Client: The target is a response regulator from Chitinophagaceae, possibly just one domain of the protein, and the binder is a nanobody.

Target sequence: MAKFTDVLLVEDDPITIMVCDRIIKMSSFAERVKSCENGKVGIEYLSGLAADCSAPTIIFLDINMPVMNGWDFLEEFDKIKSRFKSLPRIYLLSSTVDPEDYKKAKKFTLVQDFISKPLSKEALQNIN

Starting nanobody: EVQLVESGGGLVQAGGSLRLSCVASGITISNSLMAWYRQPPGNERDWVATINKFMTSLADSVKGRFTVSRDNAKNTLYLQMNSLEPEDTATYYCWDGESDIWGQGTLVTVSS

Co-folded model of the target and the binder:
Amino acid sequence: MAKFTDVLLVEDDPITIMVCDRIIKMSSFAERVKSCENGKVGIEYLSGLAADCSAPTIIFLDINMPVMNGWDFLEEFDKIKSRFKSLPRIYLLSSTVDPEDYKKAKKFTLVQDFISKPLSKEALQNIN
Amino acid sequence: EVQLVESGGGLVQAGGSLRLSCVASGITISNSLMAWYRQPPGNERDWVATINKFMTSLADSVKGRFTVSRDNAKNTLYLQMNSLEPEDTATYYCWDGESDIWGQGTLVTVSS
């Protein structure tokens, strides 16, 4: 039995998507994984879901993406989040985190923490 | 109230090692983002290392030489500094991101 029902991965690098998808599945972390190749596609996907549905339980969101970066994604999601019956827990993916990034992230209440990419089995085990 | 106390600083020759400790009280550090900063004499405070529940990050200038870790049972943050260079001379501070509290600092002097 998977730990979570629906996970959304928003990441532009196809190799990173493939690795993260594999780790999520091998860890039995999610029943379903949806991948979106940038923030714009991610927002379009979420905006297309039925009103009053549940958002994906977990969103893994890369910060550094072309088209719409992770910070822009967070701002756009704030505009549409009231449509959802339940809200996601958002984890930011990054190769580094400095305190300025941390302070910026604290402005978004749905963001839980930063996780190094690619995802590891150990990191997924620490998400409850 | 939150309090952070650094220790372990001192005088060391270039190429040497030191381990800094930051003991926290009033908070539980296991769920907090914490950082080490350093302030070289006459300069601004610079970021050195960050640790949270999932990852550690190091500034490029110390990558490969320094390691950040924590002992949750002792509520203590560590900075292991190896292959020290005179440019590492600074007062080292720990910082807790949740409370935005700084320690008093511990001085590290690296002689050539």

Where is the binding site?

Consultant: It spans the target's loop from Ser95 to Asp98, a helix bearing Pro99, Tyr102 and Lys106, the stretch from Asp113 to Ser116, and a patch formed by Tyr91, Ala123, Asn126 and Ile127. Numbering is sequential along each chain rather than by an antibody scheme. All structures here are computed, so every binding effect is a prediction, not a measurement.

Client: The first trial is Ser57His, in the nanobody's CDR2. What happens?

Consultant: It is computed to be strongly unfavorable. Ser57 rests against the target's Thr96 and Val97 and hydrogen bonds to the Val97 backbone. Histidine keeps only the Thr96 contact, which the binder's Met55 loses. The ring probably cannot fit where the small hydroxyl sits.

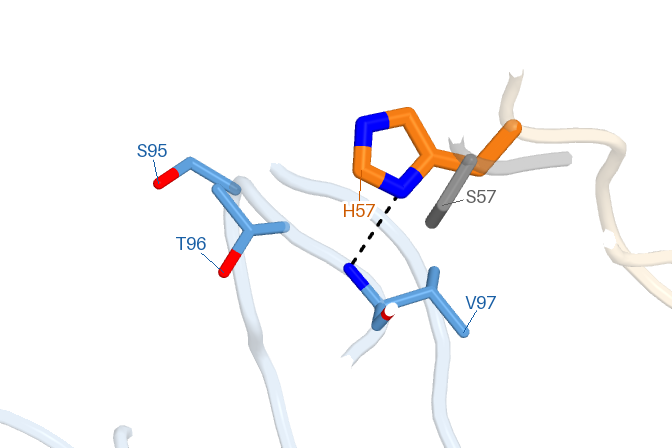
Ser57His near target Ser95, Thr96 and Val97, with the old side chain gray, the new one orange and target residues blue. Throughout, dashed lines are the polar contacts of just the one model drawn; the text goes by what most predictions agree on, which may be fewer bonds.

Client: What about Ala35Met, in CDR1?

Consultant: The modelled interface improves greatly. Alanine only grazes the target's Pro99, whereas methionine lies against both Pro99 and Tyr102. The binder's Trp95 also reaches Tyr102, and its Gly97 backbone hydrogen bonds to that residue. A long, flexible nonpolar side chain seems to fill a gap beside the helix. This variant becomes the parent sequence.

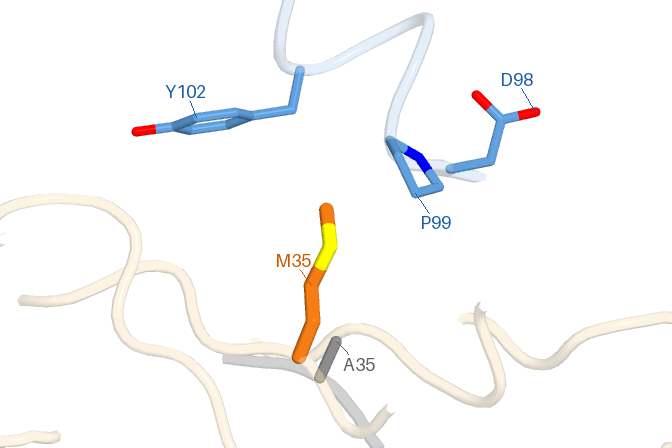
Ala35Met beside target Asp98, Pro99 and Tyr102.

Client: And Asn52Gly, in CDR2?

Consultant: That is predicted to be very damaging. Asn52 hydrogen bonds to the target's Asp113 and the backbone of Phe114, while glycine makes no lasting contact. The binder's Met35 also loses target Tyr102, and its Lys53 stops packing against target Asn126. The amide likely anchors the loop, so the parent sequence keeps it.

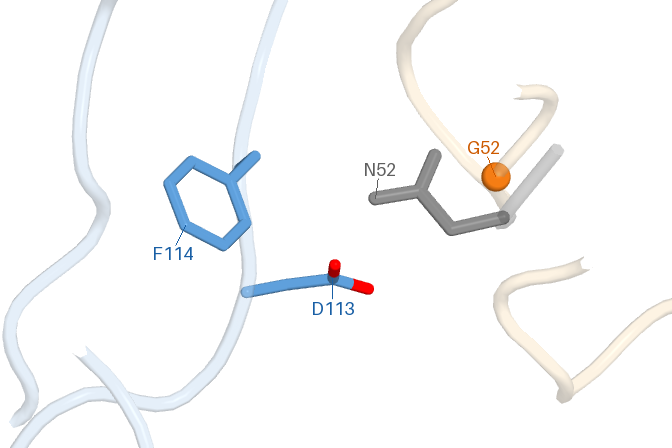
Asn52Gly with target Asp113 and Phe114.

Client: How does Leu33Tyr fare, in CDR1?

Consultant: It is expected to be a stronger binder. Leucine touches the target's Tyr102 and Phe114; tyrosine keeps only Tyr102. The binder's Asn52 gains a hydrogen bond to Tyr102, while its Trp95 and Gly97 let go of it. Pairing the aromatic rings may outweigh those losses, though the contacts alone don't settle it. The parent sequence now carries Tyr33 and Met35.

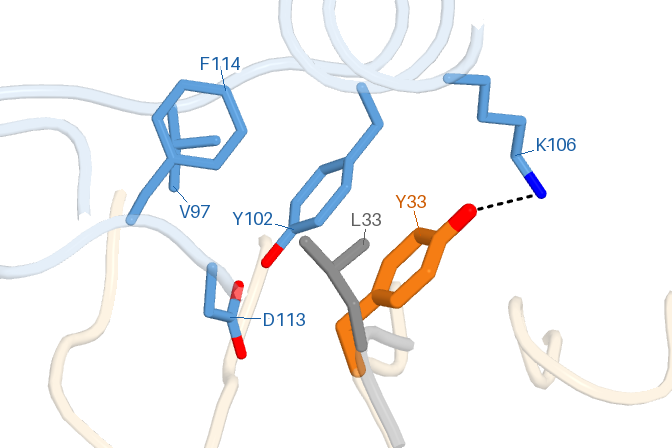
Leu33Tyr among target Val97, Tyr102, Lys106, Asp113 and Phe114.

Client: What does Met55Gln do in CDR2?

Consultant: It underperforms badly in silico. Methionine nestles among the target's Thr96, Val97, Phe114, Ile115 and Ser116. Glutamine retains Ile115 and hydrogen bonds to the Ser116 backbone, but the pose shifts, and the binder's Trp47 leaves target Asp98 and Pro99. A polar amide of similar length seems a poor substitute in this largely nonpolar pocket.

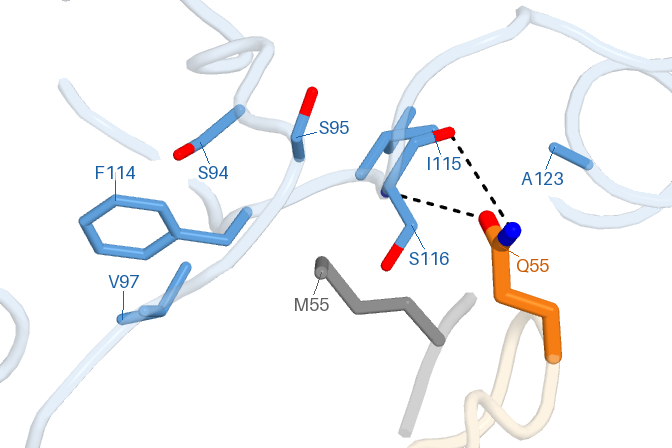
Met55Gln with target Ser94, Ser95, Val97, Phe114, Ile115, Ser116 and Ala123.

Client: Suppose CDR1 takes Met35Ala, with Tyr33 in place?

Consultant: The modelled interface deteriorates sharply. Methionine's packing against the target's Pro99 and Tyr102 disappears, as does the bond from binder Asn52 to Tyr102. The binder's Tyr33 picks up hydrogen bonds to the backbone of target Val97 and Asp98, apparently without compensating. Methionine is thus favored with either leucine or tyrosine at 33, and it stays.

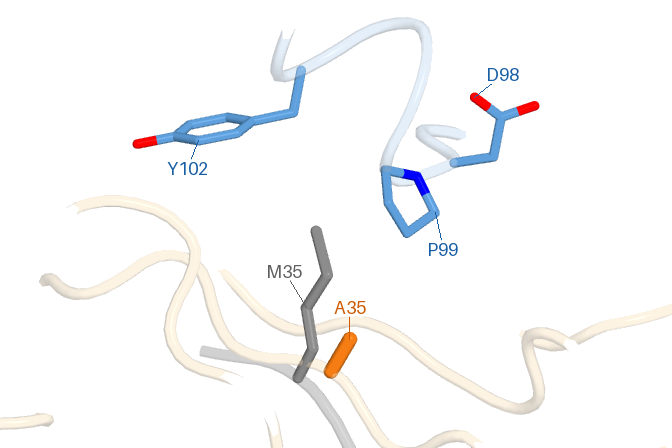
Met35Ala beside target Asp98, Pro99 and Tyr102.

Client: What is the prediction for Ser57Arg, in CDR2?

Consultant: A much weaker binder is expected. Arginine trades serine's hold on the target's Thr96 and Val97 for packing and a hydrogen bond at the backbone of target Ser95. The nanobody shifts, pulling its Met35 off target Tyr102 and its Trp47 off target Asp98 and Pro99. The long side chain probably finds no room in the original pose.

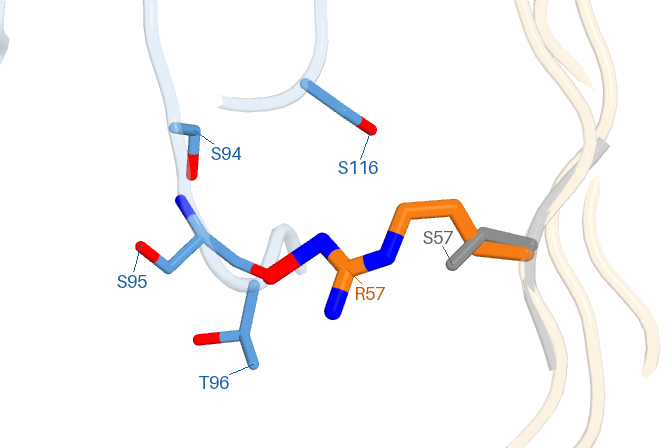
Ser57Arg, with the old binder laid onto the new pose, near target Ser94, Ser95, Thr96 and Ser116.

Client: And Tyr33Asn, in CDR1?

Consultant: This substitution is computed to be unfavorable. Asparagine still touches the target's Tyr102, and the binder's Trp47 gains target Val97, so no lost contact explains the result. A small amide may simply cover Tyr102 less well than a broad ring does.

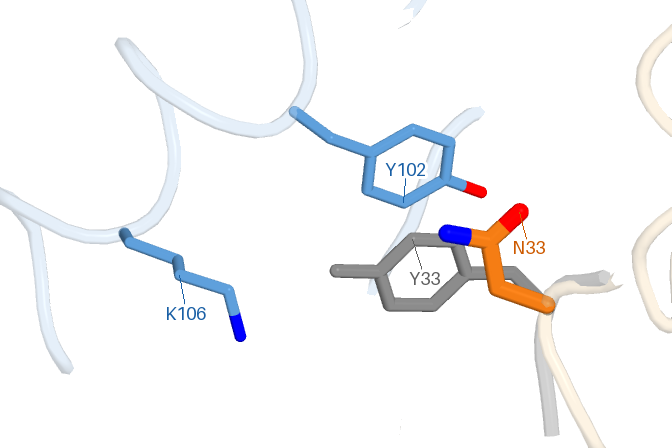
Tyr33Asn with target Tyr102 and Lys106.

Client: How about Ser57Lys, in CDR2?

Consultant: It underperforms the parent sequence by a wide margin in silico. Lysine touches only the target's Ser95, giving up serine's packing and its hydrogen bond to the Val97 backbone. The pose moves, with the same losses at binder Met35 and Trp47 as for arginine. Every larger residue tried here loses Val97, which suggests a tight space suited to a small hydroxyl.

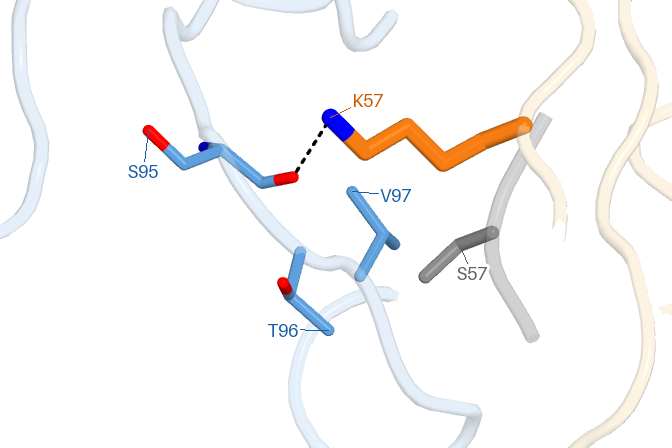
Ser57Lys near target Ser95, Thr96 and Val97.

Client: What comes of Asn52Tyr, in CDR2?

Consultant: It is predicted to be severely damaging. The variant has no reliable bound arrangement, so its contacts can't be described. In the parent sequence, Asn52 hydrogen bonds to the target's Tyr102, Asp113 and Phe114 backbone. Taken with glycine, this suggests that the spot needs a compact group able to both donate and accept hydrogen bonds.

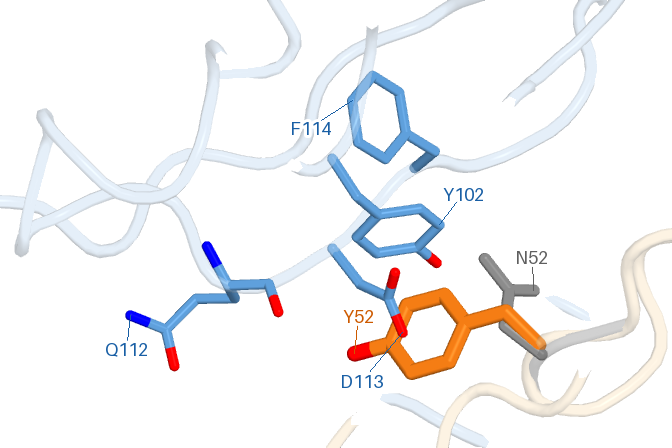
Asn52Tyr, laid onto the earlier design's pose, with target Tyr102, Gln112, Asp113 and Phe114.

Client: And Tyr33Lys, in CDR1?

Consultant: The computed effect is highly unfavorable. Again the nanobody settles into no dependable pose. The substitution removes the ring lying against the target's Tyr102 and may bring a positive charge near its Lys106, but without a trustworthy structure that is conjecture.

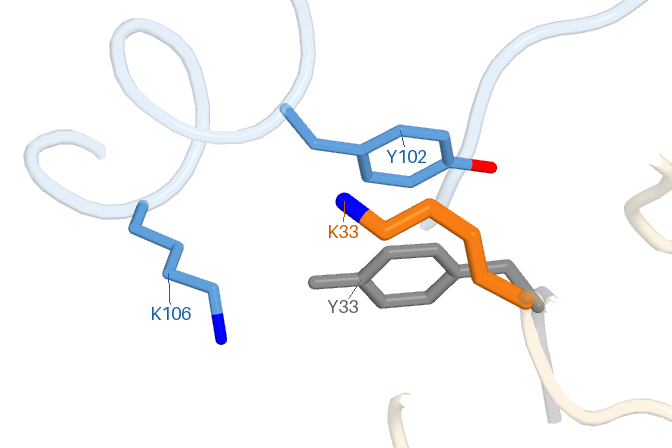
Tyr33Lys, laid onto the earlier design's pose, with target Tyr102 and Lys106.

Client: What about Tyr33His at the same position?

Consultant: It is expected to be a weaker binder. Histidine still lies against the target's Tyr102, and the binder's Trp95 and Gly97 regain their contacts there, but its Asn52 loses the hydrogen bond to that residue. Being aromatic appears insufficient: the smaller, more polar ring may offer less packing surface than tyrosine.

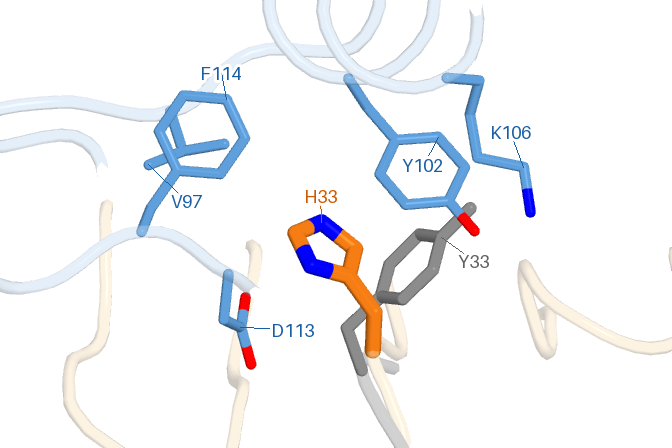
Tyr33His among target Val97, Tyr102, Lys106, Asp113 and Phe114.

Client: In CDR3, what does Gly97Glu do?

Consultant: The modelled interface deteriorates markedly. Glycine scarcely reaches the target's Lys106, and glutamate forms a salt bridge with it. However, the binder's Tyr37 loses target Pro99, and its Thr50 no longer packs against target Val97. An exposed salt bridge often gains little over hydration, and here it may not repay the disturbed packing.

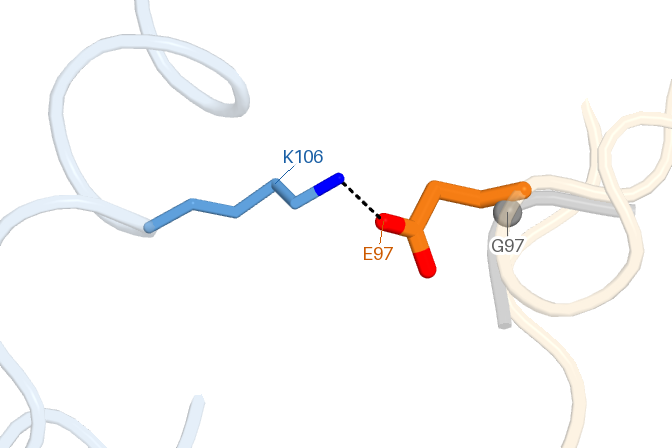
Gly97Glu with target Lys106.

Client: How does Met55Phe compare, in CDR2?

Consultant: In silico it underperforms heavily. Phenylalanine keeps the target's Val97, Phe114, Ile115 and Ser116 but loses Thr96, and the binder's Thr50 stops packing against Val97. Those modest changes don't fully explain so large a drop. Together with glutamine, the result suggests the pocket prefers a side chain that is both nonpolar and flexible.

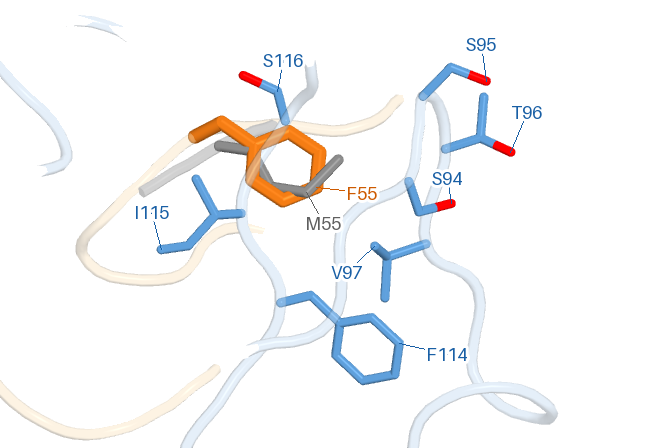
Met55Phe with target Ser94, Ser95, Thr96, Val97, Phe114, Ile115 and Ser116.

Client: And Tyr33Asp, in CDR1?

Consultant: That substitution is predicted to be strongly damaging. Aspartate still touches the target's Tyr102 but puts a negative charge close to its Asp113, and binder Thr50 loses its packing on target Val97. Repulsion plausibly explains why it fares worse than asparagine, which is similar in size but neutral.

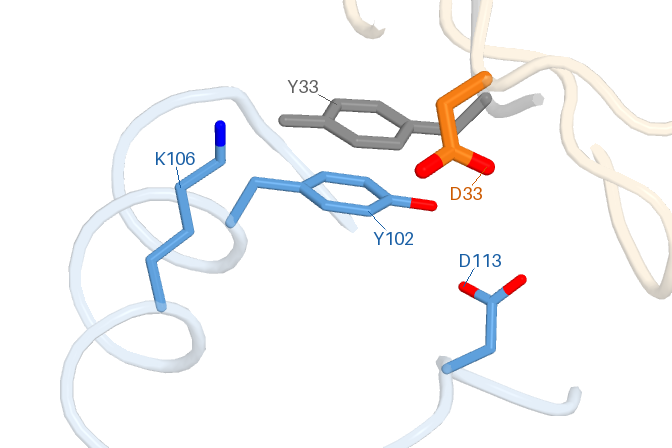
Tyr33Asp with target Tyr102, Lys106 and Asp113.

Client: What happens with Lys53Arg, in CDR2?

Consultant: It is predicted to be tolerated, with essentially no change. Lysine packs against the target's Asn126 and hydrogen bonds to its backbone. Arginine keeps such a bond and exchanges the packing for a hydrogen bond from its own backbone. Either long, basic residue seems to serve, and the parent sequence retains lysine.

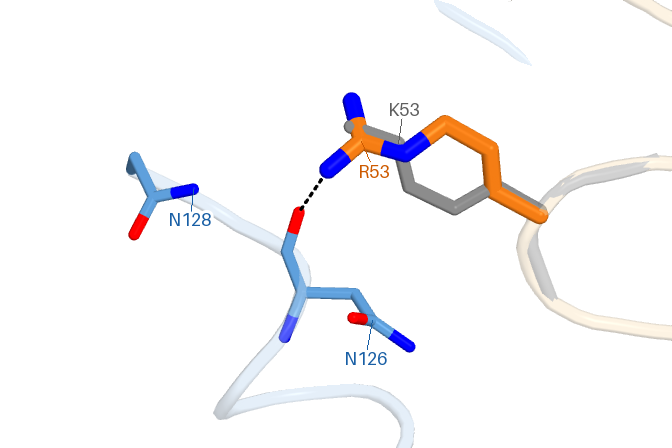
Lys53Arg with target Asn126 and Asn128.

Client: And Phe54His, also in CDR2?

Consultant: A far weaker binder is expected. Phenylalanine sits among the target's Tyr91, Asp113, Ile115, Ala123, Asn126 and Ile127. Histidine hydrogen bonds to Asp113 but packs only against that residue and Ile115, and the binder's Asn52 loses its bond to target Tyr102. A new polar bond apparently cannot replace a well-filled hydrophobic pocket.

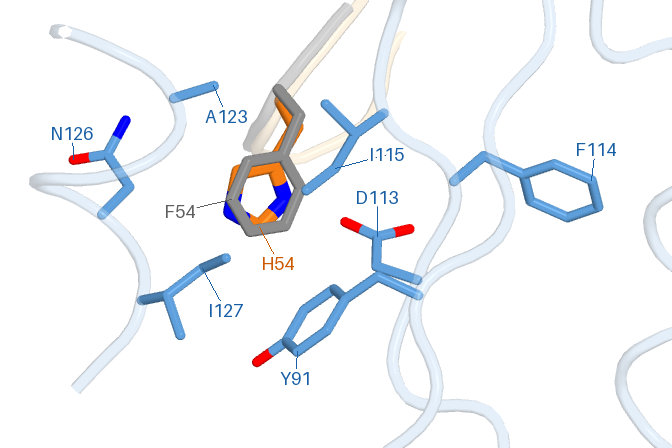
Phe54His among target Tyr91, Asp113, Phe114, Ile115, Ala123, Asn126 and Ile127.

Client: Which design comes out best overall?

Consultant: The one carrying Ala35Met and Leu33Tyr. It greatly outperforms the starting nanobody in silico, and its interface is modelled with confidence.

Final sequence: EVQLVESGGGLVQAGGSLRLSCVASGITISNSYMMWYRQPPGNERDWVATINKFMTSLADSVKGRFTVSRDNAKNTLYLQMNSLEPEDTATYYCWDGESDIWGQGTLVTVSS

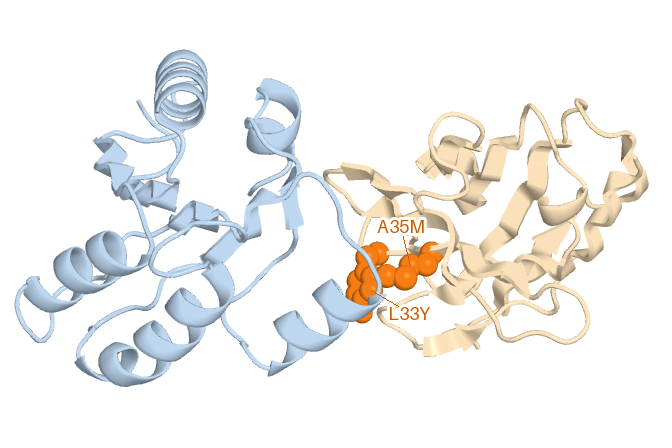
The final complex, with the target pale blue, the binder pale orange and side chains that differ from the start as orange spheres.

Client: So what does this target want from a binder?

Consultant: The predictions favor close, mostly nonpolar packing supported by compact hydrogen-bonding residues. Against the target's Pro99 and Tyr102, they favor methionine at binder position 35, with tyrosine at 33 also covering Tyr102. In CDR2, they favor Phe54 in the pocket by target Tyr91 and Ile127, and flexible Met55 between target Val97 and Ile115. The binder's Asn52 supplies bonds to target Tyr102, Asp113 and Phe114, and its small Ser57 reaches the Val97 backbone. Position 53 accepts lysine or arginine. The binder's Tyr37, Trp47 and Thr50 also line the interface, though no trial varies them.

The predictions argue against bulk at 52 or 57, removing the side chain at 52, shrinking 35, polar replacements at 54 or 55, and a rigid ring at 55. They also disfavor charged or smaller polar residues at 33 and glutamate at binder position 97. Across these trials, a new hydrogen bond or salt bridge from the substituted residue is never predicted to improve on the packing it displaces.